Researcher: The target is a glycosyltransferase family 2 protein from Bacteroides thetaiotaomicron: MRYVLPKFTFSLCVYFKKSLDSILYQTLLPAEVVLVKDGILTDDLNCIVKEYSQKYPILKVISLPVNQGLGKALNEGLKHCSYDLVARMDTDDIAKPDRFEKQIRVFQEHPELDVVGAWIDEFEETTSNIISTRKLPEVHDDICQFAKKRNPENHPVIMFRKQAVLAAGGYQHFPLFEDYYLWIRMLQNGAKFYNIQESLLYFR

The starting binder is a nanobody, numbered sequentially along its chain: QVQLVESGGGLVQPGGRLRLSCAASGFRFEILMMQWYRQSPGTERELVAAILGDNDKTDYGDSVKGRFTISRDNAKTTVYLEMNSLKPEDTATYYCSALDLVGRYWGRGTQVTVSS

Modelled complex:
Amino acid sequence: MRYVLPKFTFSLCVYFKKSLDSILYQTLLPAEVVLVKDGILTDDLNCIVKEYSQKYPILKVISLPVNQGLGKALNEGLKHCSYDLVARMDTDDIAKPDRFEKQIRVFQEHPELDVVGAWIDEFEETTSNIISTRKLPEVHDDICQFAKKRNPENHPVIMFRKQAVLAAGGYQHFPLFEDYYLWIRMLQNGAKFYNIQESLLYFR
Amino acid sequence: QVQLVESGGGLVQPGGRLRLSCAASGFRFEILMMQWYRQSPGTERELVAAILGDNDKTDYGDSVKGRFTISRDNAKTTVYLEMNSLKPEDTATYYCSALDLVGRYWGRGTQVTVSS
Repeated sequence: MRYVLPKFTFSLCVYFKKSLDSILYQTLLPAEVVLVKDGILTDDLNCIVKEYSQKYPILKVISLPVNQGLGKALNEGLKHCSYDLVARMDTDDIAKPDRFEKQIRVFQEHPELDVVGAWIDEFEETTSNIISTRKLPEVHDDICQFAKKRNPENHPVIMFRKQAVLAAGGYQHFPLFEDYYLWIRMLQNGAKFYNIQESLLYFR
Repeated sequence: QVQLVESGGGLVQPGGRLRLSCAASGFRFEILMMQWYRQSPGTERELVAAILGDNDKTDYGDSVKGRFTISRDNAKTTVYLEMNSLKPEDTATYYCSALDLVGRYWGRGTQVTVSS
């Protein structure tokens, strides 16, 4: 499990703690959490990272000296992931408690899959204030048809096989399109996709 | 047969402007992304600009951001690159590229030369 840590003001420290806690209190715990620091962080964020890395041995912190963009940060994080199944999340989002359990169950029941996504709930201020849900098609063939028109995955809630991502060339630097471009290249390689038909993440 | 045909290149003075066009034809599948790349002698091709096939989301390379604009026609068969405030560093062969679910396609390129 890993995600990119953004450069932000003091107010994001509260959001970062809630985000990280949502990963650490899953019903199925990750074996590893890779946190990528993309450039120089505020002192408040660094203090939180230090506190949590001392508390949680599964937390691995990777520091990038210069902000190189989301795609390069994600690729660097992938190099440090020890396991084939990788879930990602942004540092201001909140995973629902059973996200990993549900996604891992899908991979166990359908080992031919390479990418398992889900829906996400957009919220305002608190997770009890849901303003919309980003829904996506469920099965591979419908995902392929959807991909002809728009991005078929919610990147904040994705779980994928590391080797399938690497075989497609990984994330490539192109900030607004790096995940959609990756999915297109994976589909061209014959990768198999599935989206769980419920929300597994609160997207801020 | 998929074809991408660039036009509008040429010689221009520093600070000048050019408009490149790329006409796309022969596609059997929906175009997912249209892009402009460029290549100077002795370098690798670099991404200049991109536009998604079904919406107006665009992105640009850092060296051209604010000076170049990618757009397309209503039929989504022609993509444009408006290049303003041109610099000698912008001298390159400019290539149009398109991506669908089965492949990536390239045009033959058009030369842009920025020189006094």

How does it sit?

Modeller: All structures and outcomes here are computed, with no measured affinities behind them. The binder's CDR1 and CDR3 meet target helices carrying K148, K149, Y181, I184, L187 and Q188. CDR2 and framework residue L47 cover a target loop running from F174 to F177. Each design edits the best binder so far, the baseline.

Researcher: What happens with L to M at position 32 and T to L at position 58?

Modeller: The pair is predicted to impair binding severely. In CDR1, L32 rests against target K148 and I184, while T58 in CDR2 only grazes the target loop. The edited binder has no reliable placement, so neither edit can be singled out.

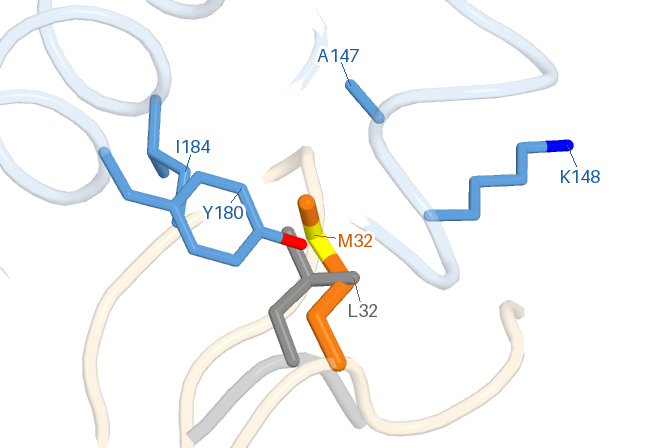
L to M at position 32 near target K148, Y180 and I184, with the old side chain gray, the new one orange and target residues blue. In every panel, a dashed line is a polar contact in that particular model; a bond that most other predictions lack is treated as absent in the text.

Researcher: And L to Y at position 99, in CDR3?

Modeller: That design is far less likely to bind, by the model. L99 nestles against target Y181 and I184, and with tyrosine no convincing complex forms. The larger ring probably overfills the space.

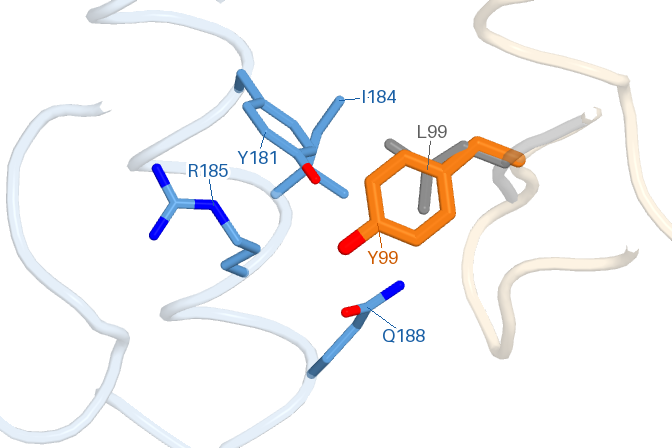
L to Y at position 99, laid onto the baseline pose near target Y181, I184 and Q188.

Researcher: What about E to P at position 30 with K to E at position 57?

Modeller: Together they are predicted to impair binding. In CDR1, proline touches target K148 but gives up E30's salt bridge to target K149. Position 57 in CDR2 stays against target F177, and binder D59 gains a hydrogen bond to the target L176 backbone. The lost charge pair is a plausible cause, though the edits are not separated.

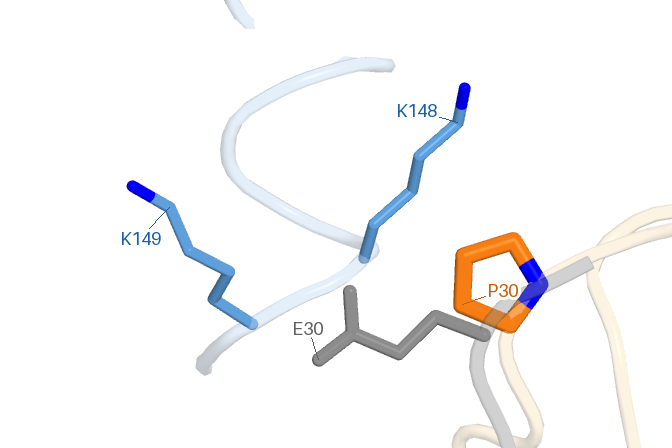
E to P at position 30 beside target K148 and K149.

Researcher: How about L to I at position 32 and D to S at position 54?

Modeller: This design is predicted to improve binding and becomes the baseline. I32 keeps target K148 and I184 and also reaches Y180, perhaps because its branching suits that surface. In CDR2, S54 stays against target K149 and adds a hydrogen bond to its backbone. Either edit could be responsible.

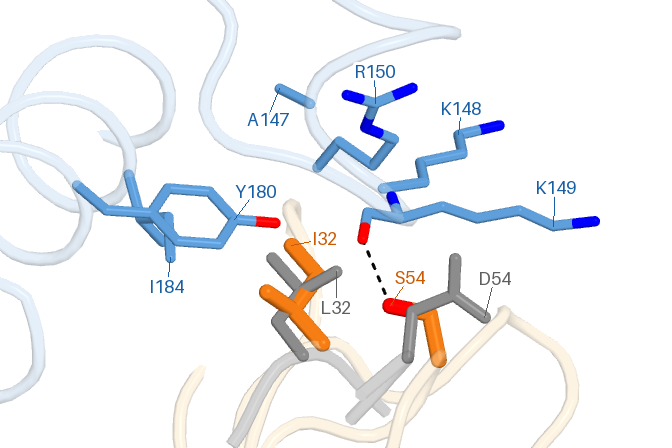
L to I at position 32 and D to S at position 54, near target K148, K149, Y180 and I184.

Researcher: What do I to L at position 31 and L to R at position 101 do?

Modeller: They leave the binder much less likely to bind, by the model, with no dependable pose. I31 in CDR1 only brushes target K148, whereas L101 in CDR3 lies against target C144, K148 and L187. Arginine would bring positive charge to a greasy patch beside a lysine, which makes it the likelier culprit.

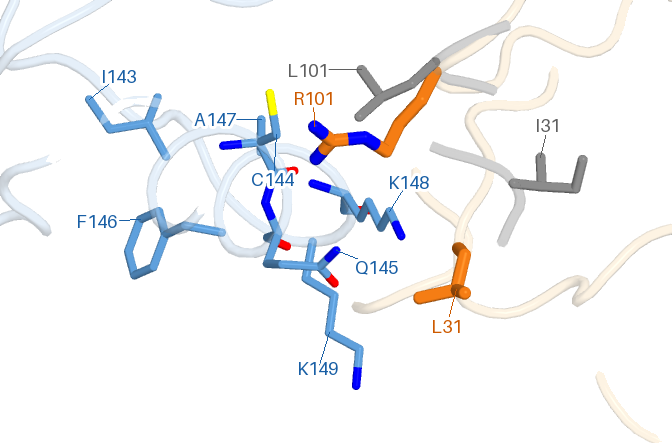
I to L at position 31 and L to R at position 101, laid onto the baseline pose near target C144 and K148.

Researcher: And L to D at position 52 with R to L at position 104?

Modeller: The pair is predicted to impair binding. L52 in CDR2 covers target F177 and Y180, while aspartate, poorly matched to aromatic faces, holds no lasting contact. In CDR3, L104 trades a hydrogen bond with target Y181 for contact with F174. Other contacts shift and binder E30 loses its salt bridge, so the cause is unclear.

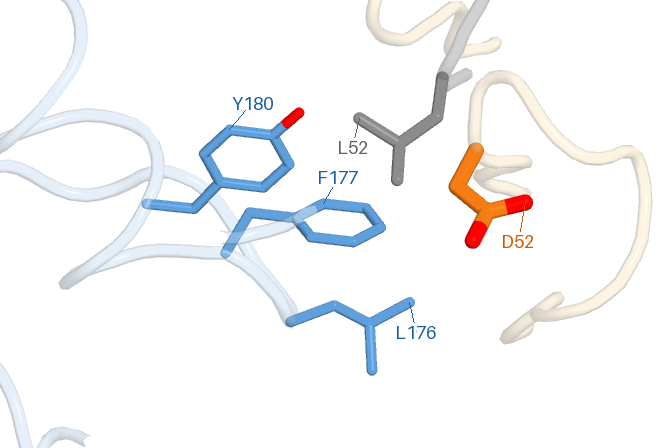
L to D at position 52 near target L176, F177 and Y180.

Researcher: What about D to T at position 59, in CDR2?

Modeller: That is predicted to improve binding greatly, and T59 joins the baseline. D59 lies against target F174 and L176. Threonine touches target F174 and F177 and hydrogen-bonds to the P175 backbone. It probably suits this hydrophobic loop by shedding a charge while offering a hydroxyl to the main chain.

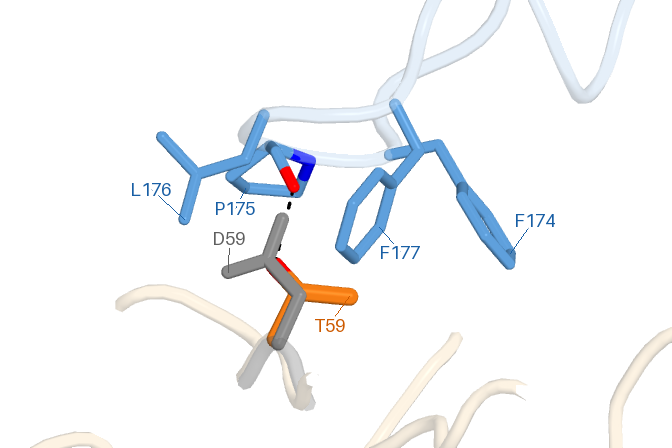
D to T at position 59 beside target F174, P175, L176 and F177.

Researcher: And L to D at position 52, now with L to P at position 101?

Modeller: By the model, this design is far less likely to bind, and it finds no credible pose. It removes the leucine on target F177 and Y180 and the one on target C144, K148 and L187. Proline may also distort CDR3, but the edits' shares are unknown.

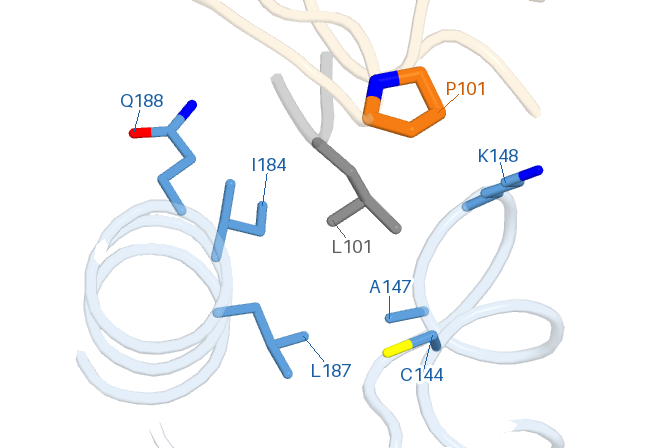
L to P at position 101, laid onto the baseline pose near target C144, K148 and L187.

Researcher: How do T to A at position 58 and T to I at position 59 fare?

Modeller: They are predicted to impair binding. A58 loses an already marginal contact. I59 touches target F174, P175 and F177 but has no hydroxyl for the P175 backbone, which may explain the decline. Binder I32 also leaves target Y180, and binder Y37 loses a hydrogen bond to target Y181.

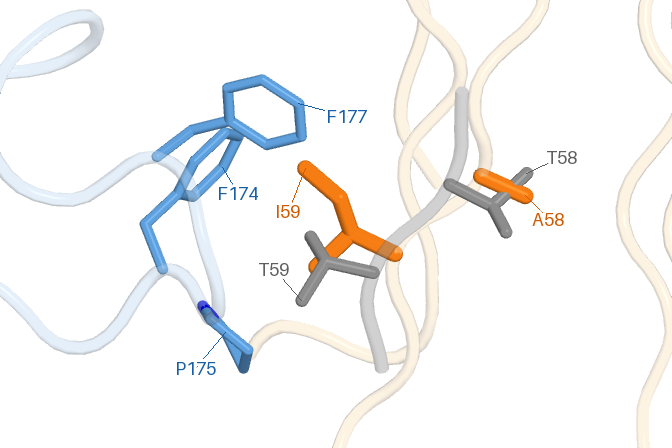
T to A at position 58 and T to I at position 59, near target F174, P175 and F177.

Researcher: What about R to E at position 104?

Modeller: The binder is more likely to bind, by the model, so E104 is carried forward. Both side chains touch and hydrogen-bond to target Y181, so that contact does not explain the gain. Binder M33 now meets target Y180 and Y181, which may help, while binder T59 leaves target F174.

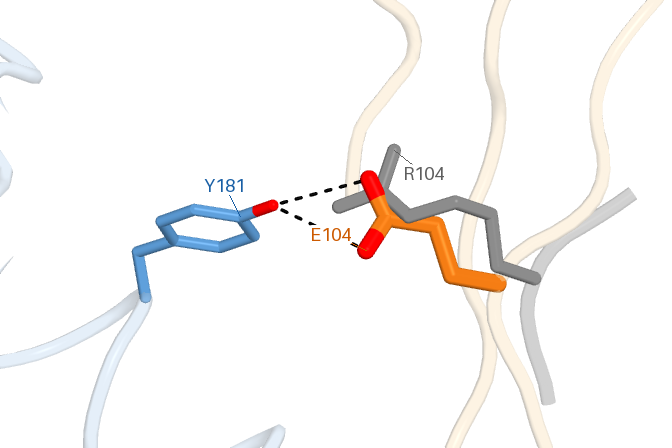
R to E at position 104 beside target Y181.

Researcher: And L to V at position 52?

Modeller: Predicted binding is essentially unchanged, and the baseline keeps leucine. The shorter valine retains target F177 but misses Y180, and binder M33 loses target Y181. Hydrophobic cover for F177 may be enough here.

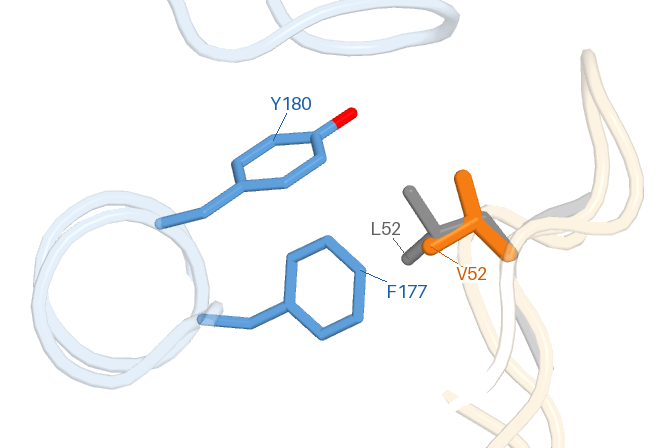
L to V at position 52 near target F177 and Y180.

Researcher: What does D to F at position 100 do?

Modeller: It is predicted to impair binding sharply. This CDR3 residue keeps its backbone hydrogen bond to target Q188, but binder E30 loses its salt bridge and binder I32 leaves target K148. The effect looks indirect, with the bulky ring perhaps displacing CDR1.

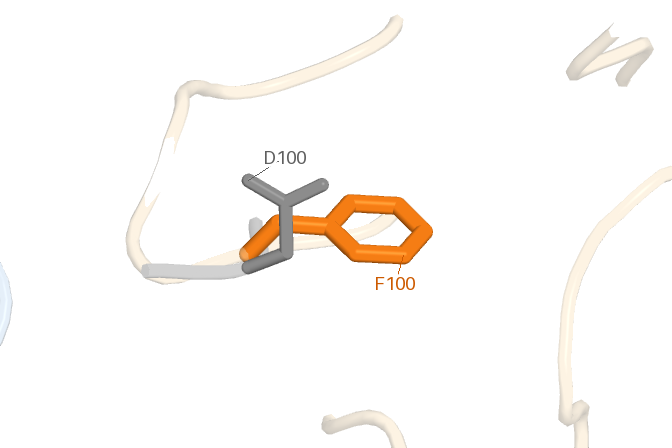
D to F at position 100, with no target residue close enough to be drawn.

Researcher: And G to S at position 103, also in CDR3?

Modeller: The design is about as likely to bind, by the model, and glycine stays. Both residues hydrogen-bond to target Q188 through their backbone, and serine adds no contact.

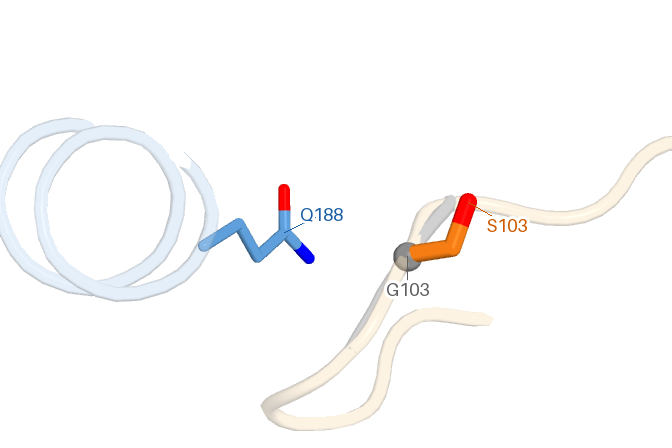
G to S at position 103 beside target Q188.

Researcher: What if G to S at position 103 comes with S to E at position 54?

Modeller: Predicted binding again holds level, and neither edit is kept. S103 still bonds to target Q188. E54 touches target K149 but loses the hydrogen bond to its backbone, suggesting that this bond is dispensable.

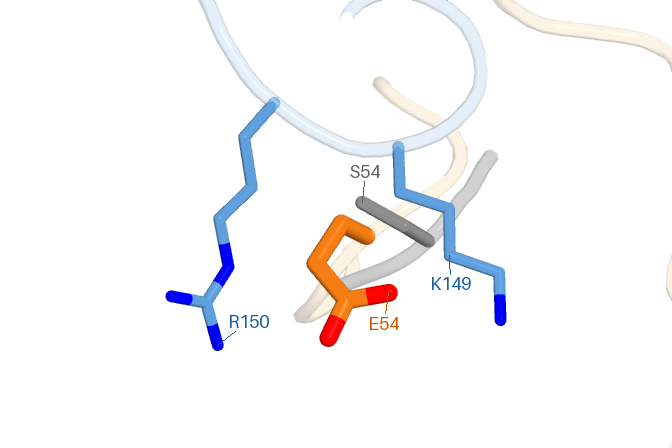
S to E at position 54 near target K149 and R150.

Researcher: How about L to W at position 99 and L to H at position 101?

Modeller: That binder is far less likely to bind, by the model. The leucines cover target C144, K148, Y181, I184 and L187. With the rings in their place, the binder moves: W99 meets target K18, H101 meets target Y25, and both hydrogen-bond to target D21. They probably fit the original site poorly, and new bonds elsewhere do not compensate.

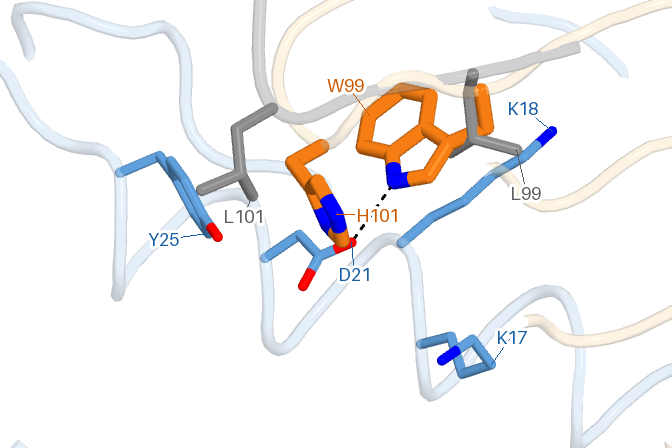
L to W at position 99 and L to H at position 101, with the old binder laid onto the new pose near target K18, D21 and Y25.

Researcher: And G to A at position 103?

Modeller: It makes little difference to predicted binding, so the baseline stands. The backbone bond to target Q188 persists, as with serine, so small side chains seem interchangeable here.

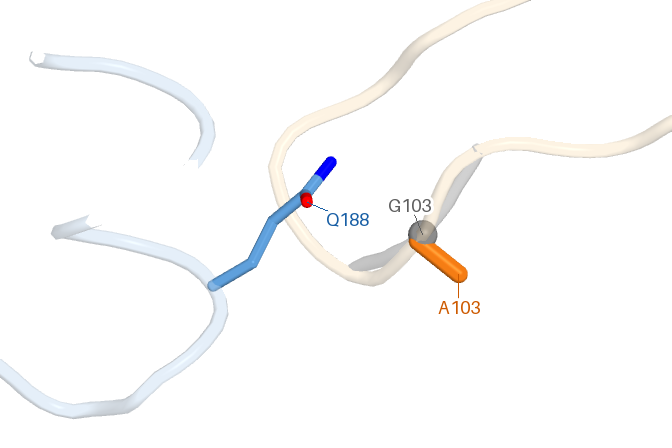
G to A at position 103 beside target Q188.

Researcher: What about T to V at position 59?

Modeller: Valine is predicted to impair binding. It touches target F174, P175 and F177 but loses the hydrogen bond to the P175 backbone. Because valine has nearly threonine's shape, with a methyl replacing the hydroxyl, this points to the hydroxyl's importance.

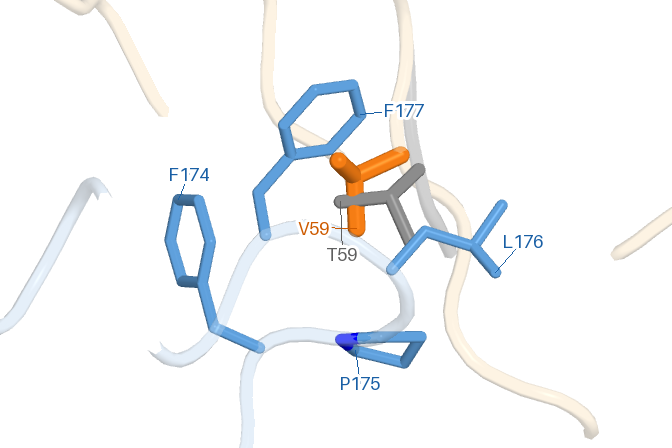
T to V at position 59 beside target F174, P175, L176 and F177.

Researcher: Which design comes out best overall?

Modeller: The one carrying I32, S54, T59 and E104, which is far more likely to bind than the start, by the model, and has a confidently predicted interface: QVQLVESGGGLVQPGGRLRLSCAASGFRFEIIMMQWYRQSPGTERELVAAILGSNDKTTYGDSVKGRFTISRDNAKTTVYLEMNSLKPEDTATYYCSALDLVGEYWGRGTQVTVSS

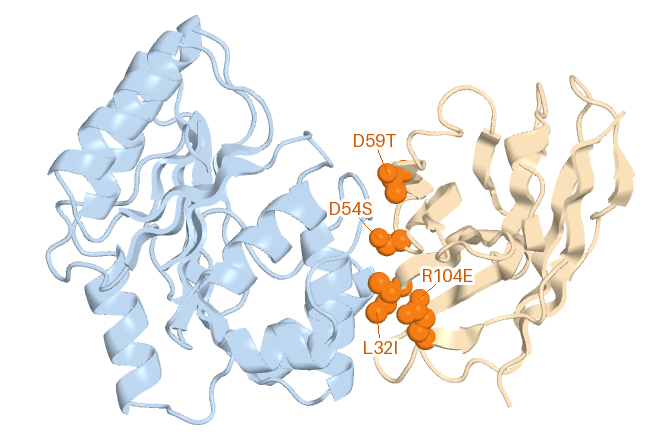
The whole final complex, with the target pale blue, the binder pale orange and side chains that differ from the start as orange spheres.

Researcher: So what does this target want from a binder?

Modeller: The predictions favor compact hydrophobic side chains on its aromatic and aliphatic surfaces. Binder L99 and L101 cover the helical patch around target I184 and L187, I32 and M33 reach target Y180, and leucine or valine at 52 covers target F177.

They also favor precisely placed polar groups: above all threonine at 59 for the target P175 backbone, then glutamate at 104 for target Y181, and probably E30 for target K149. Positions 100 and 103 bond to target Q188 through their backbone, with small residues tolerated at 103, while 54 accepts serine or glutamate.

They argue against aromatic rings at 99 or 100, and against aspartate or purely hydrophobic residues at 59. Aspartate at 52 and replacements for L101 also look unfavorable, though those appear only alongside other edits.